Side-chain swaps in a minibinder against a DUF3775 protein

The target is a DUF3775 domain-containing protein from Verrucomicrobiae.

Target sequence: MDLPFKILNLEQIAEIGLLTDATRAHYARHSESGFHSADNQNDPGPPEAERKRNEAINDLSLEARQELIALYFFGRRIDRNPRYWNSDLRTALTQLNNPNVLDTDNLHDYLKLALKAFGITY

Starting minibinder: NKLIDKLIDPVTFPLHQVSDAFYNSVLKPERKRVRIMKEKGASKEEIEKVEKEYKKIRKVFEKIIKELNKIIIELAKL

The predicted pose of the binder on its target:
Amino acid sequence: MDLPFKILNLEQIAEIGLLTDATRAHYARHSESGFHSADNQNDPGPPEAERKRNEAINDLSLEARQELIALYFFGRRIDRNPRYWNSDLRTALTQLNNPNVLDTDNLHDYLKLALKAFGITY
Amino acid sequence: NKLIDKLIDPVTFPLHQVSDAFYNSVLKPERKRVRIMKEKGASKEEIEKVEKEYKKIRKVFEKIIKELNKIIIELAKL
């Protein structure tokens, strides 16, 4: 049972996904409390989880980052057919310079959907 | 089906570009605007008016994304 990615591993996917979920939860709780400054633009900076998420992504090799972006793109598809994997890898290559490509609150959800299509659950 | 796989790539690129634009220009801004409105005590009617404005835009993006996916699926059947 071969994984679709060669360099990226499941521990890295899980770490980045969980840190994304924690970042989403932080901002939801902060906004819900409503006691911060007059607007959210005055927040003191990215939370610990967001900083760690970005660091984990930045520590990936270029090939592993390409695979992560491809996994995300694949997970966003309506028909998650493994035949499209190589097309998503090639598209992800065009996005290696894009610092915002993985900037979505739902990253973990899409990563899990993609892995499920390859028969991988964690 | 090397030729057909090559035809999937030109549709995959705009699919992902439109999906990114949908998230960054529509979904994320709507959530932020509605969240701020709730924090400032906006009425249900004020929030619904904003959501109705965004609904028109969401329908356009959702249609485009659906059609791009349909093209890819049809190409994959060949």

All structures and binding outcomes here are computed predictions, not measurements.

The first candidate swaps D5→T in the binder's first helix and I73→R in its second. Predicted affinity is far lower than for the starting design, which remains the running best. D5 originally forms a salt bridge with target R83, and I73 rests against target D79. The candidate has no reliable placement, perhaps because it loses an acid and gains a base near the target's arginines.

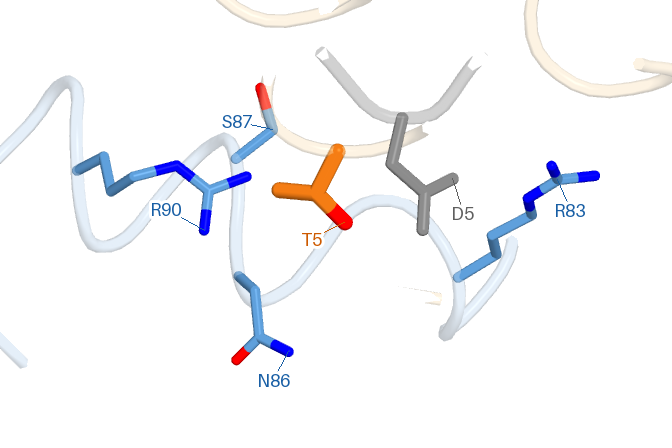
D5→T overlaid on the earlier pose near target R83 and R90, with the old side chain gray, the new orange and target residues blue. These views use one predicted model apiece and draw its polar contacts as dashes; only those that persist from model to model count as bonds in the text.

K28→H, K32→F and E39→Q, all in the first helix, are together predicted to be deleterious. Histidine, shorter than lysine and mostly uncharged, loses the salt bridge to target D103, and binder H16 loses a backbone hydrogen bond with target R76. These losses are the likelier causes, since positions 32 and 39 contribute little contact before or after.

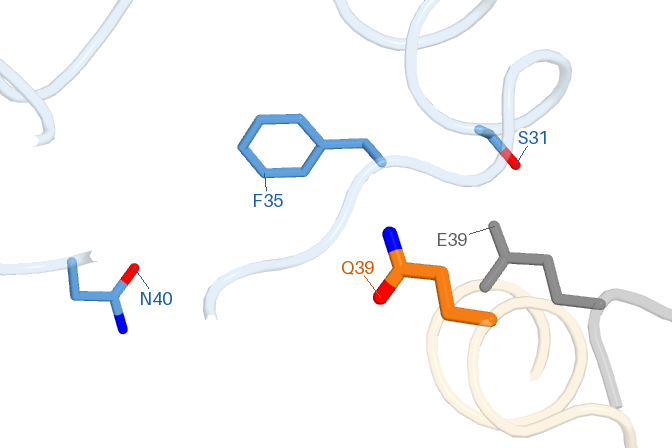
E39→Q beside target S31, F35 and N40.

Combining D5→Y, H16→M and E39→D is expected to reduce affinity sharply, and no dependable complex emerges. H16 normally lies against target F73 and T91 while hydrogen bonding to R76 and D88. Methionine cannot reproduce the ring's polar bonds, though removing the charge of D5 may matter too.

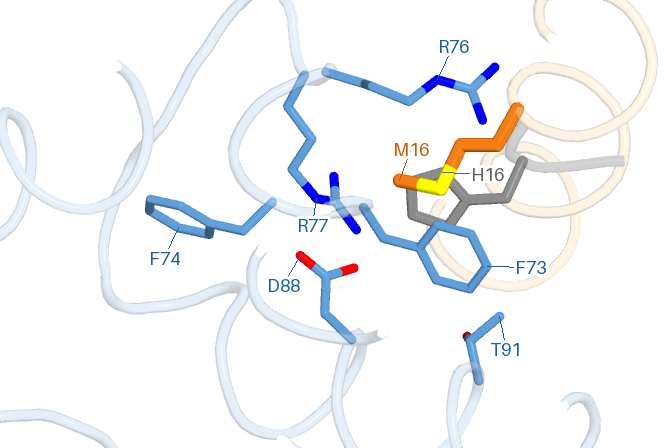
H16→M among target F73, R76, D88 and T91.

The pair F13→L and R35→P is predicted to be neutral and is not kept. Leucine takes over the packing against target T91, suggesting that an aromatic ring is unnecessary here. Proline gives up the contact with target S31, and binder H16 stops packing against T91, at no evident net cost.

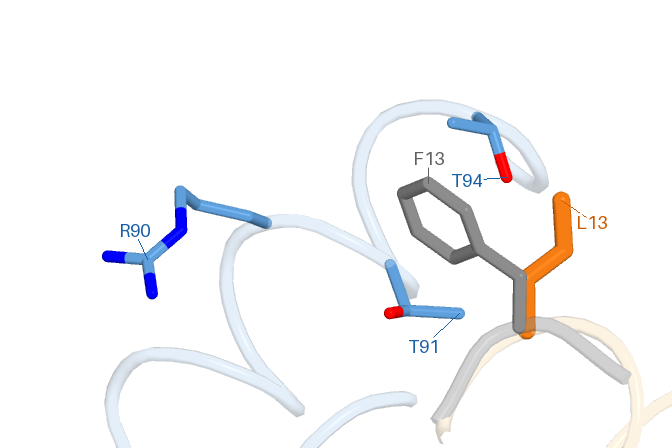
F13→L beside target R90, T91 and T94.

With R35→E and E39→V, predicted affinity is much lower and the binding arrangement becomes uncertain. R35 had leaned on target S31, which E39 only grazed. The previous candidate tolerated losing the R35 contact, so the contacts do not explain this result.

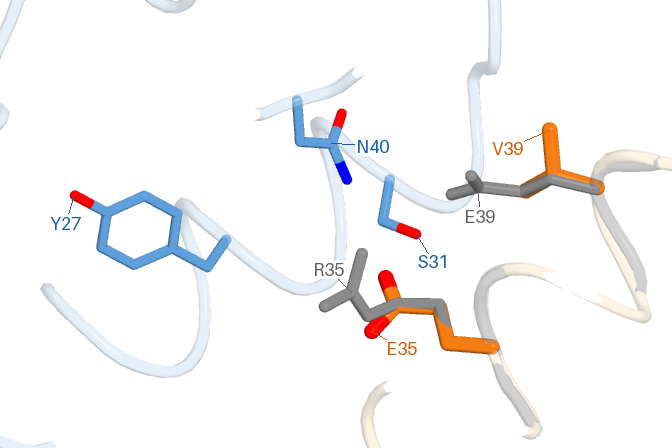
E39→V and R35→E overlaid on the earlier pose near target Y27, S31 and N40.

The next candidate carries D5→E, D9→F and R31→Q and is predicted to be strongly deleterious, with no settled position on the target. D9 had hydrogen bonded to target S87 and paired with R90, while R31 paired with target D105. Removing both charges plausibly costs more than lengthening the acid at position 5, but the effects are not separated.

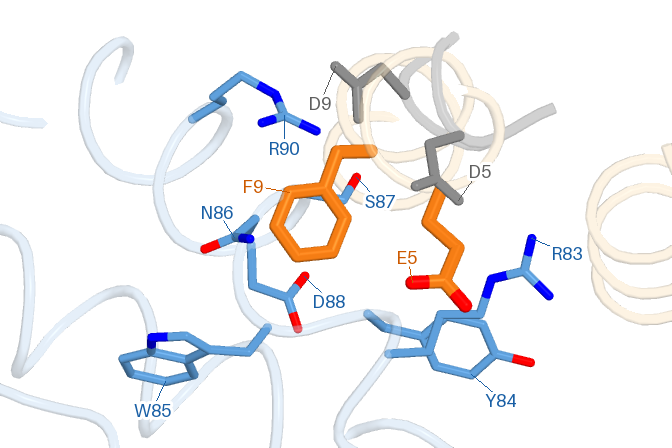
D9→F and D5→E overlaid on the earlier pose near target R83, S87 and R90.

D9→Y, L15→I and R31→G are expected to reduce affinity greatly. L15 only brushes target R77, whereas the other swaps again remove the partners of target R90 and D105. Glycine may also loosen the first helix. The candidate cannot be placed reliably.

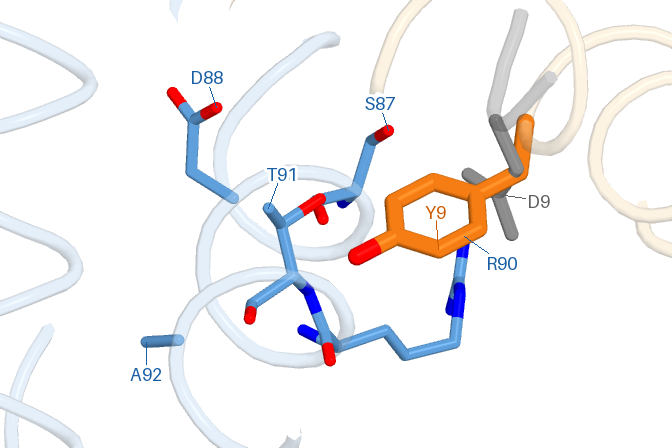
D9→Y overlaid on the earlier pose near target S87, R90 and T91.

Swapping Y23→W and E39→Q leaves predicted affinity about the same, and neither is retained. Tryptophan keeps the packing against target T104, adds packing against D103, and hydrogen bonds to the backbone of D103 instead of D105. Binder Q39 meets target H36. The new contacts appear to be worth about as much as the old.

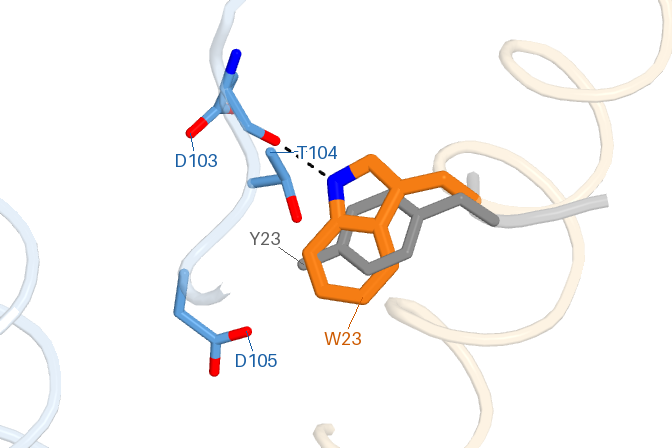
Y23→W beside target D103, T104 and D105.

For D9→Y, F13→L and N69→I, predicted affinity is far lower, with no clear binding geometry. On the second helix, isoleucine cannot make the hydrogen bond that N69 offers the backbone of target I78. F13→L was tolerated earlier, so suspicion falls on this loss and on the missing acid at position 9.

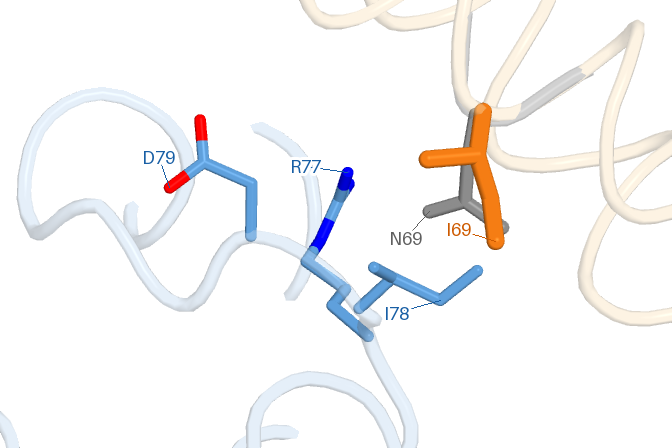
N69→I overlaid on the earlier pose near target R77, I78 and D79.

D20→W with I73→R is predicted to be deleterious. Tryptophan trades a salt bridge with target R76 for glancing contacts with R76, N100 and V101, and the new arginine only skims target D79 and Y84. Bulk seems a poor substitute for charge pairing. That a complex persists with R73 also hints that D5→T contributed to the first candidate's result.

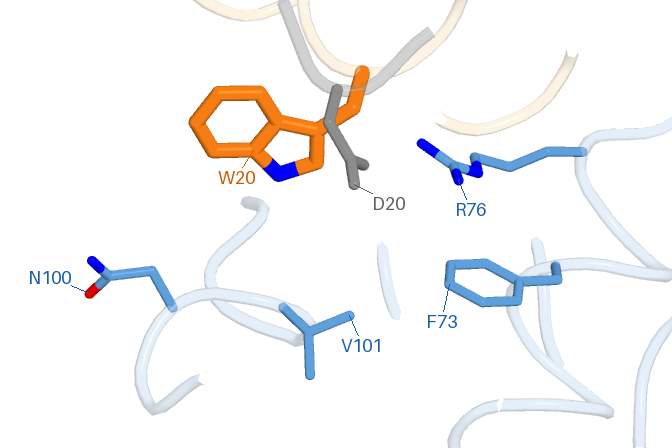
D20→W among target F73, R76, N100 and V101.

A candidate bearing T12→Y and A76→W has much lower predicted affinity. T12 hydrogen bonds to target R77 and S87, and A76, near the end of the second helix, fits against target R83 and Y84. Large rings may crowd either site, although no trustworthy structure is available to show it.

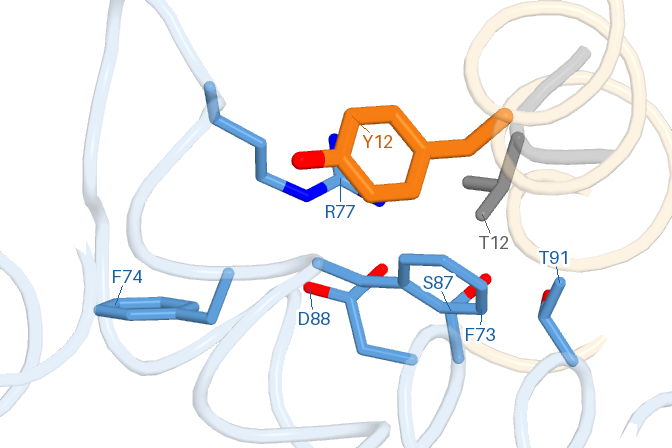
T12→Y overlaid on the earlier pose near target R77, S87 and D88.

K6→M, N69→D and I73→K together are expected to enhance affinity greatly, and this candidate becomes the running best. M6 makes no lasting contact. D69 still packs against target I78 but loses the backbone hydrogen bond, and K73 lies against target D79. Elsewhere, binder D5 pairs with target R90 and T12 gains packing against target S87. An acid near target R77 and a lysine near D79 may improve the charge match. No swap is isolated, however, and the arginine candidates suggest that positive charge at 73 is not sufficient.

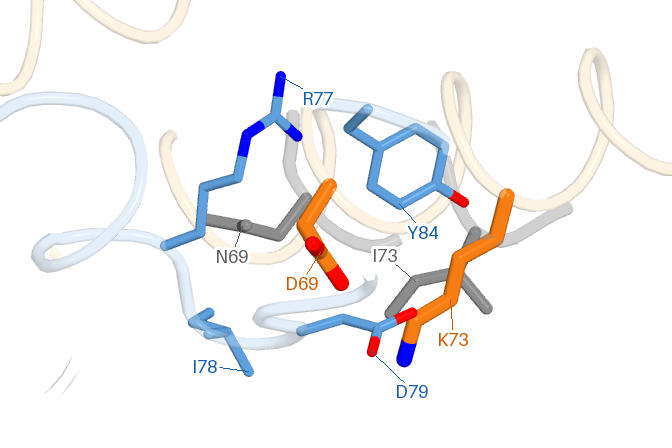
N69→D and I73→K beside target R77, I78, D79 and Y84.

On this background, D5→R, H16→Q and D20→W are predicted to be strongly deleterious, leaving the complex ill defined. The swaps remove the acids paired with target R90 and R76, along with the ring that sits against F73 and T91. Arginine at position 5 may also be repelled by its basic neighbours on the target.

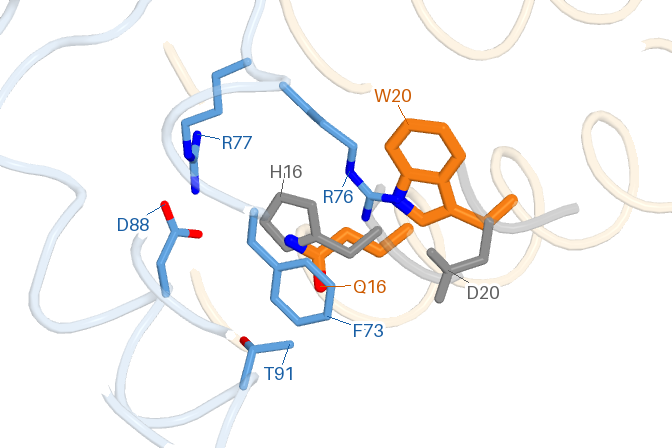
H16→Q and D20→W overlaid on the earlier pose near target F73, R76 and D88.

Predicted affinity falls steeply with I8→S and T12→K, and no convincing arrangement is found. I8 has only light contact with target R83 and S87, but T12 both packs against S87 and hydrogen bonds to it. A long, cationic lysine probably fits poorly in this small site near target R77 and R90.

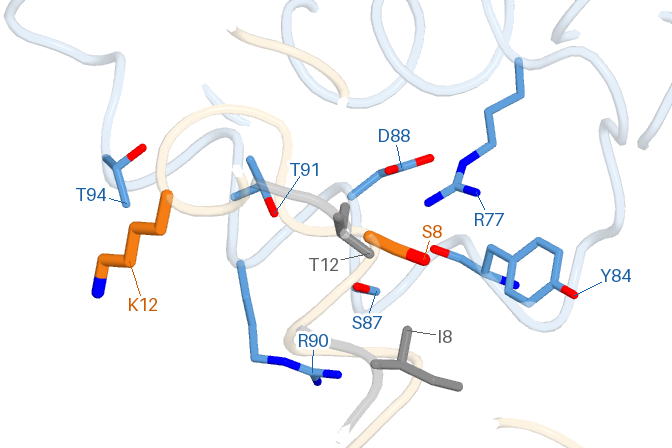
T12→K and I8→S overlaid on the earlier pose near target R77, Y84, S87 and R90.

The swaps I8→Q, E39→D and K73→I give far lower predicted affinity and an unresolved placement. Positions 8 and 39 make only marginal contacts, while the reversion at 73 removes the lysine beside target D79. That may undo part of the earlier gain, though a polar residue at 8 could also be costly.

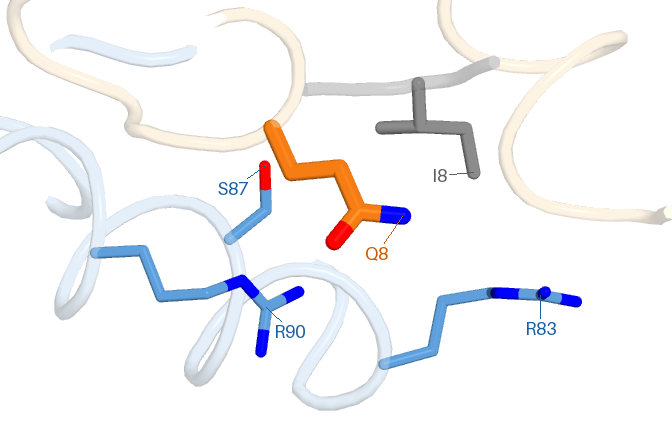
I8→Q overlaid on the earlier pose near target R83, S87 and R90.

Y23→L with E51→R is predicted to be beneficial, and both enter the running best. Leucine gives up the tyrosine's hydrogen bond to the backbone of target D105 and only brushes Y72, D103 and T104. R51, on the second helix, has no persistent target contact. The contacts do not explain the gain, but they suggest that the tyrosine's bond is dispensable.

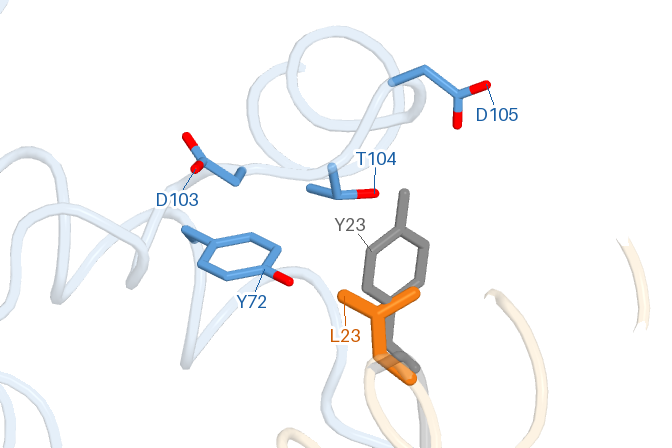
Y23→L beside target Y72, D103, T104 and D105.

Introducing K28→H, I65→Y and K66→W is expected to reduce affinity severely. In the running best, K28 hydrogen bonds to the backbone of target D103, and K66 lies along target I78, which I65 touches lightly. The candidate's own contacts are uncertain, but histidine may fall short of D103 again, and the aromatic rings may crowd I78.

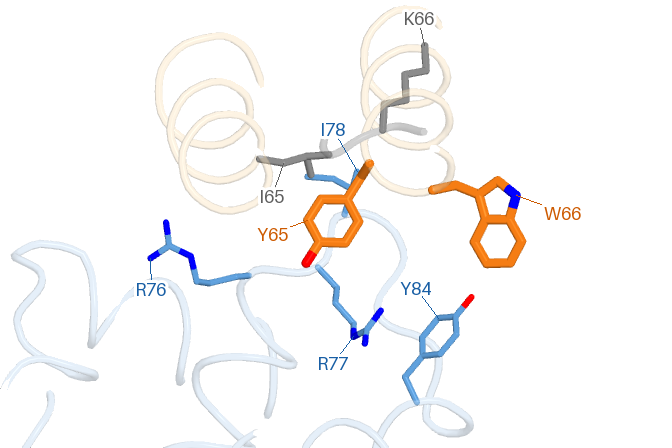
I65→Y and K66→W near target R76, R77, I78 and Y84.

With I8→V, F13→L and K73→M, predicted affinity is much lower. L13 packs against target T91, but M73 leaves target D79 for a faint contact with Y84, and V8 merely grazes target S87. Binder D5 loses the salt bridge it now makes with target R83, and K28 its bond to target D103. Losing the lysine is a plausible cause, although position 8 again changes alongside it.

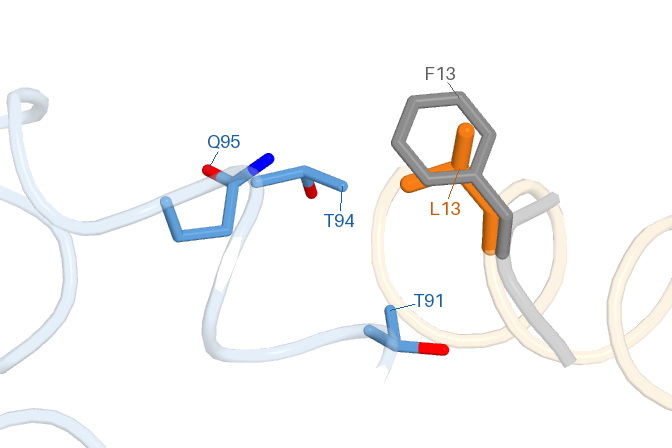
F13→L beside target T91, T94 and Q95.

D20→N and K66→L are jointly predicted to be deleterious. Asparagine turns the salt bridge with target R76 into a hydrogen bond, and leucine makes less contact with target I78 than lysine did. Either loss could outweigh what is gained elsewhere: packing of binder I8 against target Y84 and a hydrogen bond from H16 to target R76.

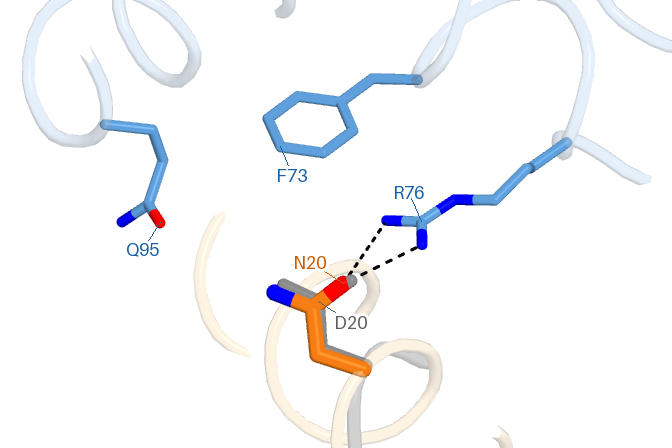
D20→N beside target F73, R76 and Q95.

The best design overall carries K6→M, Y23→L, E51→R, N69→D and I73→K. Its interface is confidently modelled, and its predicted affinity is far higher than that of the start.

Final sequence: NKLIDMLIDPVTFPLHQVSDAFLNSVLKPERKRVRIMKEKGASKEEIEKVRKEYKKIRKVFEKIIKELDKIIKELAKL

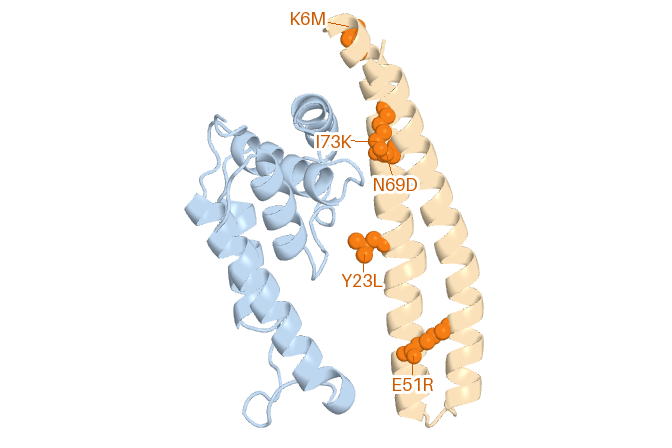
The final complex, with the target pale blue, the binder pale orange and side chains that differ from the start as orange spheres.

The predictions favor a first helix that meets the target's arginines with acids: binder D5, D9 and D20 pair with target R83, R90 and R76, respectively. Between them, they favor a small hydroxyl side chain at 12 for target S87, and histidine at 16, which combines packing against target F73 and T91 with a hydrogen bond to D88. Farther along, the long basic side chains of K28 and R31 reach target D103 and D105. Positions 13 and 23 appear more tolerant, and leucine can serve at either.

On the second helix, the favored arrangement puts K66 and D69 against target I78, K73 against target D79, and I72 and the small A76 against target Y84. Because the swaps come in groups, these individual preferences are inferences. Taken together, the predictions argue against removing the paired charges, replacing H16 or K73, making I8 smaller or polar, or putting large aromatic rings at positions 9, 12, 20, 65, 66 and 76.